Binder design against a CYTH domain-containing protein from Sulfuriferula

Target sequence: MTMTTEIELKLKIDPADVNLLLQQPVLIAAGEPHRRLLVSRYFDTPALELMARHAALRVRRIGQQWIQTVKIGGTAVNGLHTRPEWEIPVPDDQPHPELFTEPAVRAVLQEHITSRLQAVFQTEFWRSTWLIDFHDSRIEVALDQGEVGSLRRSEPICEVELELKSGNAEALTALADLLSRHIALMPDSVSKAQRGYALYRAQHAISS

Starting binder sequence: MRSRSDDDEESDEFLEELYVMAAEYLEEHGDSPEGEERYEELMELIQEFLKAMVSGDVDIDEFREEFEELLDE

All structures and outcomes described here are computed predictions, and none has been measured in an experiment.

1. The starting binder is the first baseline. Its Ala23, Met43 and Lys51 touch target Ala104, His54 and Thr75, respectively. What does A23K/M43F/K51Q do? Prediction: The modelled interaction gets much weaker. Lys23 meets target Ala107 instead, Phe43 adds target Gly73, and Gln51 keeps its partner, but binder Gln47 and Leu50 lose target Thr75. The bulkier side chains may disturb the fit.

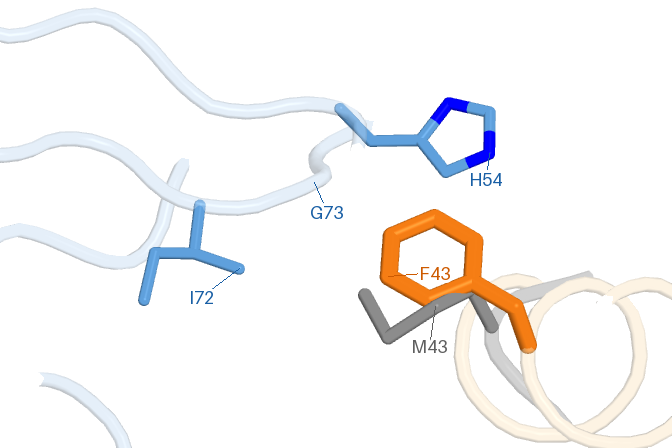
M43F near target His54, Ile72 and Gly73, with the old side chain gray, the new one orange and target residues blue. The close-ups each come from a single predicted structure, whose polar contacts are dashed; the discussion ignores those that don't recur across predictions.

2. Binder Gln47 hydrogen-bonds to the backbone of target Gly74 and touches Thr75, while binder Asp8, Phe49 and Glu68 have no regular partner. How does D8Q/Q47D/F49L/E68Q fare? Prediction: The modelled interaction gets stronger, and this becomes the baseline. Asp47 keeps both contacts, and binder Glu16, Leu50 and Val54 gain target Ala104, Thr82 and Ile7, though Leu50 leaves Thr75. The helices may settle more snugly.

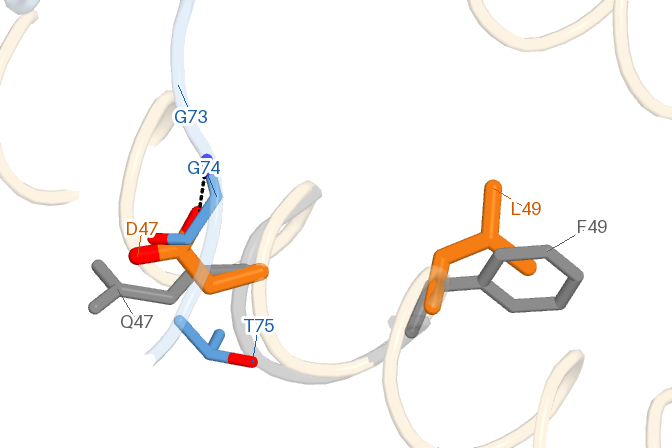
Q47D/F49L with target Gly73, Gly74 and Thr75.

3. Binder Ala23 touches target Ala107, Glu27 touches target Gln110 and hydrogen-bonds to His112, and Lys51 rests on target Thr75. Binder Arg4 has no steady partner. What follows from R4V/A23G/E27Y/K51D? Prediction: A much weaker modelled interaction. Asp51 gains a hydrogen bond to Thr75, but Gly23 and Tyr27 only graze the target, and binder Tyr19 loses its bond to the backbone of target Ile72. The losses probably outweigh the gain.

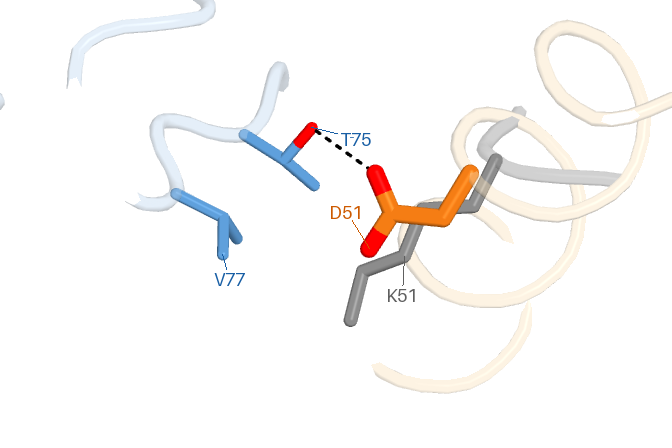
K51D beside target Thr75 and Val77.

4. Binder Glu16, Glu27 and Glu40 hydrogen-bond to target Trp86, His112 and His54, respectively, and Leu50 lies against target Gly74, Thr82 and Pro84. What is the effect of E16Q/E27K/E40K/L50I? Prediction: The modelled interaction weakens sharply. All three bonds disappear, neither lysine finds a lasting partner, and Ile50 misses Gly74. Reversing two charges near target Arg53 and the histidines is a plausible cause.

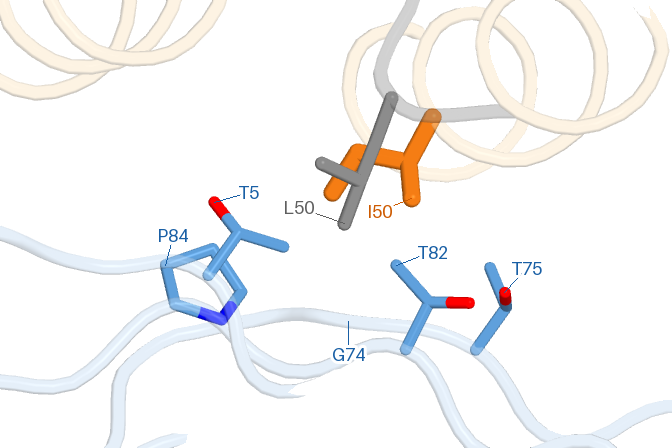
L50I among target Thr5, Gly74, Thr75, Thr82 and Pro84.

5. Besides bonding to target Trp86, binder Glu16 touches target Met3 and Ala104. Binder Lys51 contacts target Thr75, while Arg2, in a binder loop, has no regular partner. Where does R2L/E16A/K51M lead? Prediction: The modelled interaction is essentially unchanged, so the baseline stays. Ala16 merely brushes Ala104, and Met51 still contacts Thr75. Neither the contacts of Glu16 nor the charge of Lys51 appears essential.

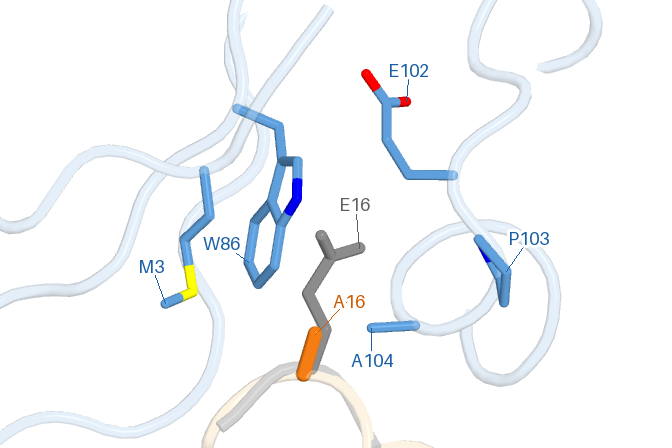
E16A with target Met3, Trp86 and Ala104.

6. Binder Leu15 touches target Met3, while binder Glu27, Glu40 and Asp47 hydrogen-bond to target His112, His54 and Gly74. What happens with L15F/E27R/E40I/D47R? Prediction: This step makes the modelled interaction much weaker. The binder cannot be placed reliably, so its new contacts are unknown. Removing three hydrogen-bonding acids while adding two arginines may spoil the polar match.

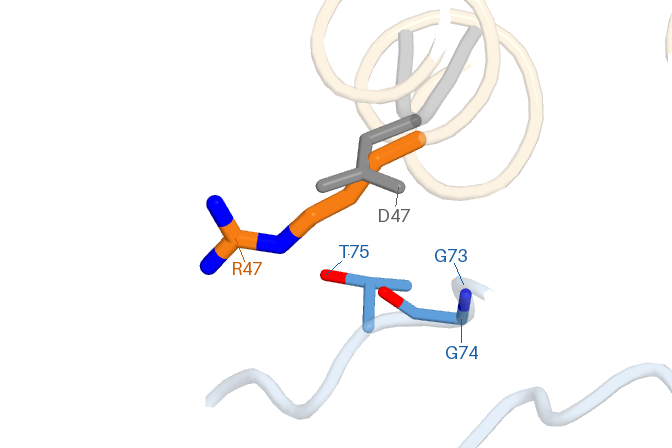
D47R beside target Gly73, Gly74 and Thr75.

7. Binder Leu26 rests against target Arg53 and Lys51 against target Thr75, while binder Glu36 makes no lasting contact. How does L26Y/E36A/K51I compare with the baseline? Prediction: The modelled interaction strengthens, and all three replacements are carried forward. Tyr26 and Ile51 keep the same partners, while binder Leu50 and Val54 lose target Gly74 and Thr82. These contacts do not explain the gain, although an aromatic ring may suit the flat end of an arginine.

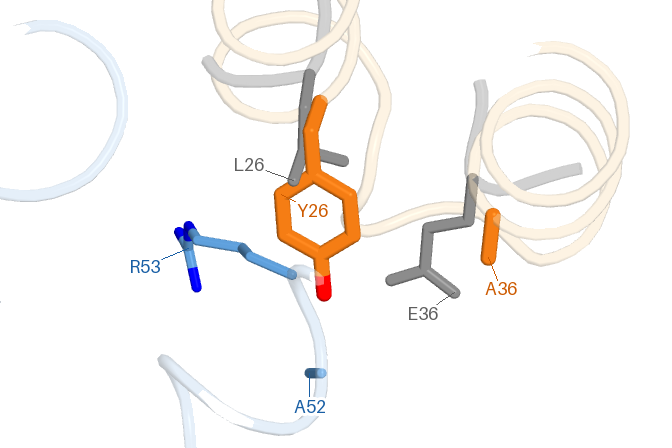
L26Y/E36A with target Ala52 and Arg53.

8. On the binder's first helix, Glu16 contacts target Met3, Trp86 and Ala104, while Val20 and Ala23 cover target Pro103, Ala104 and Ala107. Binder Glu27 now forms a salt bridge with target Arg53. What does E16G/V20E/A23V/E27K do? Prediction: The modelled interaction becomes far weaker. Glu20 shifts to Ala107 and Val23 adds target Val108, but Gly16 and Lys27 hardly reach the target. The lost salt bridge, a charge on a nonpolar patch and a helix-loosening glycine could all contribute.

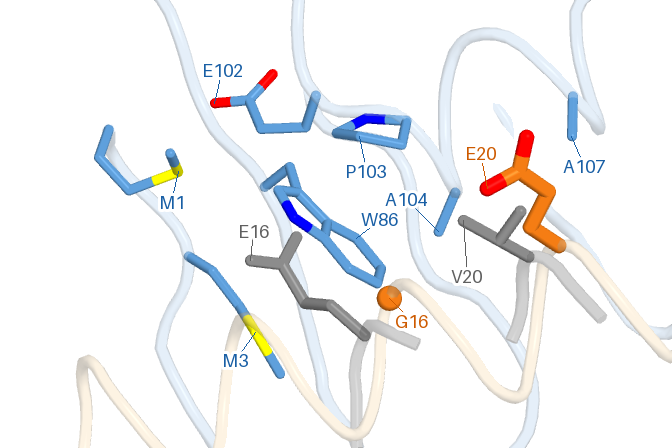
E16G/V20E with target Met3, Trp86, Pro103, Ala104 and Ala107.

9. Binder Leu15 touches target Met3, Tyr26 target Arg53, and Leu50 target Thr82 and Pro84. Binder Glu13 has no steady partner. What comes of E13F/L15Y/Y26F/L50A? Prediction: The modelled interaction weakens greatly. Tyr15 and Phe26 retain their partners, but Ala50 only skims Thr82, and binder Tyr19 loses its bond to target Ile72. Shortening Leu50 probably leaves a gap in the nonpolar packing.

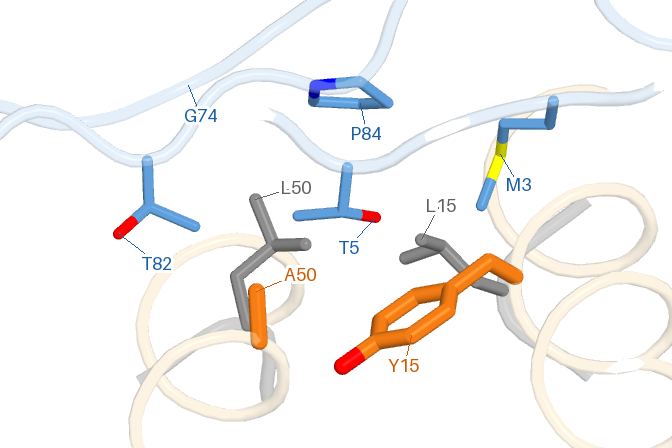
L15Y/L50A with target Met3, Thr82 and Pro84.

10. Binder Asp12 and Glu16 both touch target Met3, Glu16 bonds to target Trp86, and Ala23 sits against target Ala107. How does D12R/E16R/A23R fare? Prediction: The result is a far weaker modelled interaction, with no dependable arrangement from which to read contacts. Three long, positive side chains on one helix face may crowd the interface, particularly in place of the small Ala23.

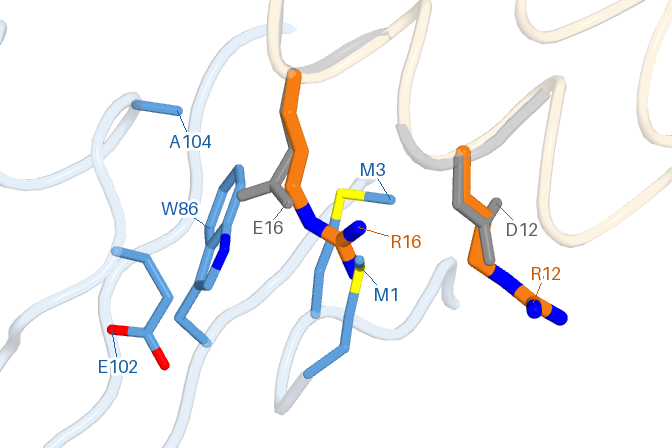
D12R/E16R overlaid on the baseline's pose, with target Met3, Trp86, Glu102 and Ala104.

11. Binder Tyr19 bonds to the backbone of target Ile72 and touches Gly73, Pro84 and Trp86. Binder Val20 covers target Pro103 and Ala104, Asp47 bonds to target Gly74, and binder Ser11 has no regular partner. What does S11N/Y19L/V20Y/D47A bring? Prediction: A stronger modelled interaction, and a new baseline. Leu19 keeps only Pro84 and both backbone bonds go, but Tyr20 extends to target Ala107. Binder Leu15, Tyr39 and Leu50 also gain target Pro84, His54 and Gly74. Broader packing seems to more than repay the lost bonds.

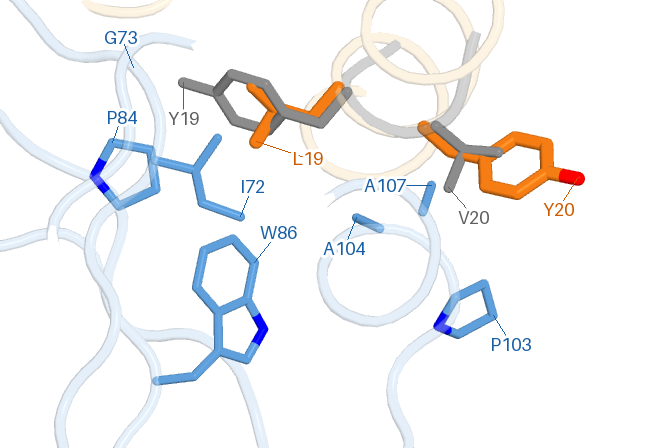
Y19L/V20Y with target Ile72, Pro84, Trp86, Pro103, Ala104 and Ala107.

12. Binder Asp12 touches target Met3, whereas binder Glu37 and Glu66 make no lasting contact. What is the effect of D12N/E37A/E66R? Prediction: The modelled interaction holds about level, and the baseline is retained. Asn12 still touches Met3, suggesting that this contact needs no charge, and the other two positions remain unengaged.

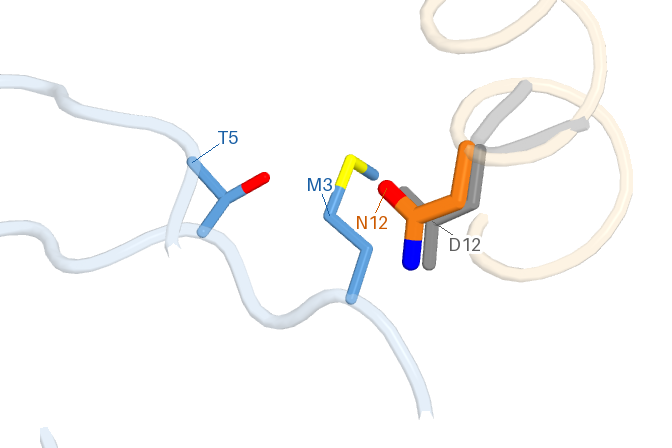
D12N beside target Met3 and Thr5.

13. Binder Asp12 touches target Met3, and Tyr20 spans target Pro103, Ala104 and Ala107. Binder Tyr39 and Glu40 hydrogen-bond to the target's Arg53 backbone and His54. What follows from D12I/Y20M/Y39Q/E40N? Prediction: The modelled interaction gets weaker. Ile12 and Asn40 preserve their contacts, but Met20 misses Ala107, and Gln39 loses the bond and most of the packing. Removing the two aromatic rings is the likely cost.

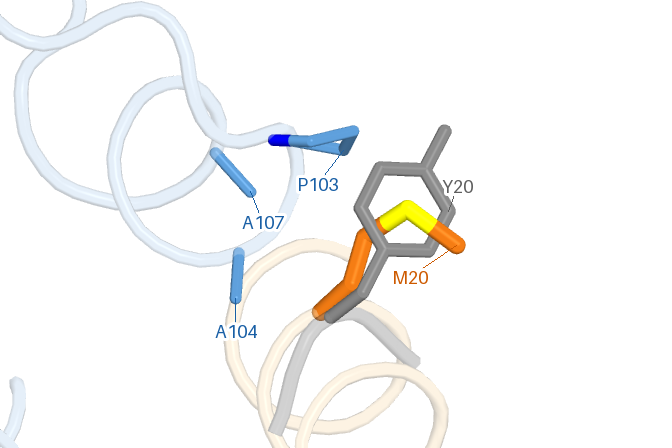
Y20M with target Pro103, Ala104 and Ala107.

14. Binder Leu15 touches target Met3 and Pro84, Tyr20 covers target Pro103, Ala104 and Ala107, and Ala47 grazes target Gly74 and Thr75. How does L15I/Y20L/A47Y compare? Prediction: The modelled interaction comes out weaker. Tyr47 bonds to the backbone of target Val77 and Leu80, yet Ile15 loses Pro84 and Leu20 loses Ala107. Binder Glu27 also loses its bond to target His112, and Ile51 leaves target Thr75. The new bonds apparently cannot offset these losses.

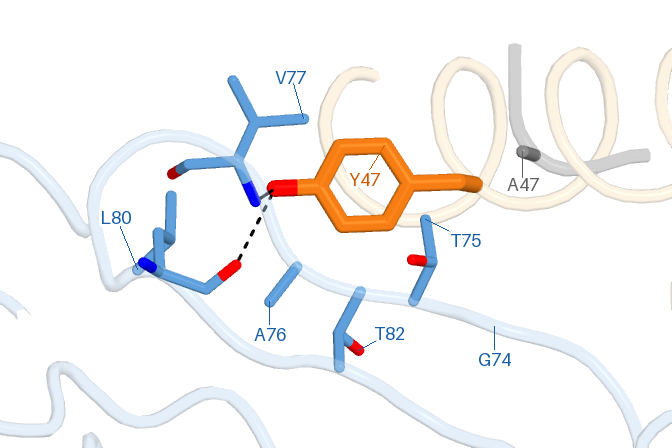
A47Y among target Thr75, Ala76, Val77, Leu80 and Thr82.

15. Binder Glu27 engages target Arg53, Gln110 and His112, while Tyr39 lies against target Arg53 and His54 and bonds to the Arg53 backbone. Binder Glu37 has no steady partner. What does E27D/E37A/Y39F do? Prediction: Little changes in the strength of the modelled interaction, and the baseline stands. Asp27 bonds only to Gln110, and Phe39 keeps its packing without the bond. The ring seems to matter more than the hydroxyl, and the salt bridge looks dispensable when an acid remains.

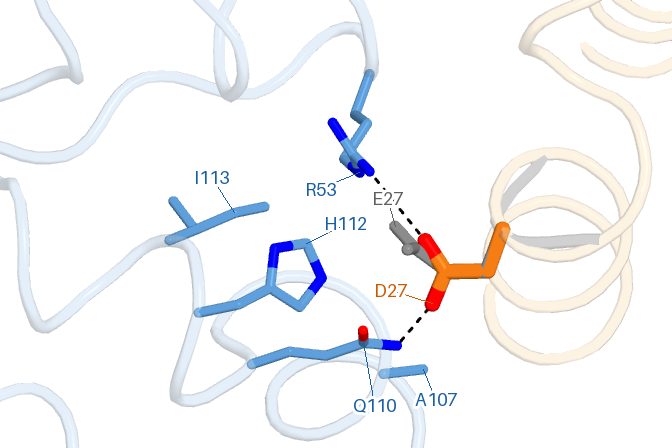
E27D with target Arg53, Gln110 and His112.

16. Binder Glu16 contacts target Met3 and Trp86, Ala47 brushes target Gly74 and Thr75, and Val54 touches target Ile7 and Thr82. What happens with E16P/A47T/V54I? Prediction: These replacements weaken the modelled interaction. Thr47 rests on Thr75, but Pro16 loses Trp86, Ile54 loses Ile7, and binder Leu15 leaves target Pro84. Since alanine is tolerated at position 16, distortion of the helix by proline may be part of the cause.

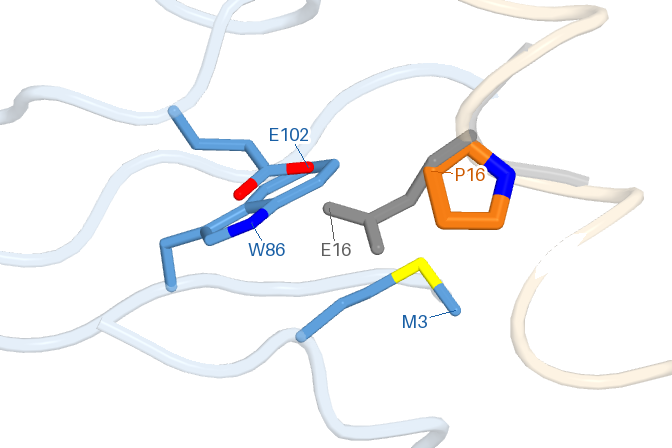
E16P with target Met3, Trp86 and Glu102.

The best design overall comes from step 11 and also carries the replacements of steps 2 and 7, with Ala47 superseding Asp47. Its interface is predicted with confidence, and its modelled interaction is much stronger than that of the starting binder.

Final binder sequence: MRSRSDDQEENDEFLEELLYMAAEYYEEHGDSPEGAERYEELMELIAELLIAMVSGDVDIDEFREEFQELLDE

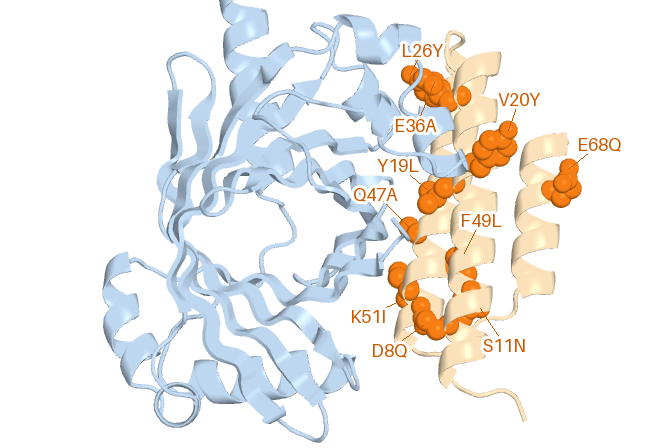
The final complex, with the target pale blue, the binder pale orange and side chains that differ from the start as orange spheres.

What does this target want from a binder? Every step combines replacements, so preferences at single positions are inferences. The predictions favor broad packing from two helices. On the first, leucines at 15 and 19 meet target Pro84, a tyrosine at 20 covers target Pro103, Ala104 and Ala107, and a small alanine fits at 23. On the second, nonpolar Leu50, Ile51 and Val54 together cover target Ile7, Gly74, Thr75, Thr82 and Pro84, with alanine sufficient at 47. Around target Arg53, His54 and His112, the predictions favor aromatic rings at binder positions 26 and 39, acids at 27 and 40, and methionine at 43.

They disfavor variants that put positive charge at 27 or 40, replace Ala23 or Leu50, remove the ring at 20, or introduce glycine or proline into the first helix. Extra hydrogen bonds do not ensure a stronger modelled interaction when packing is lost elsewhere.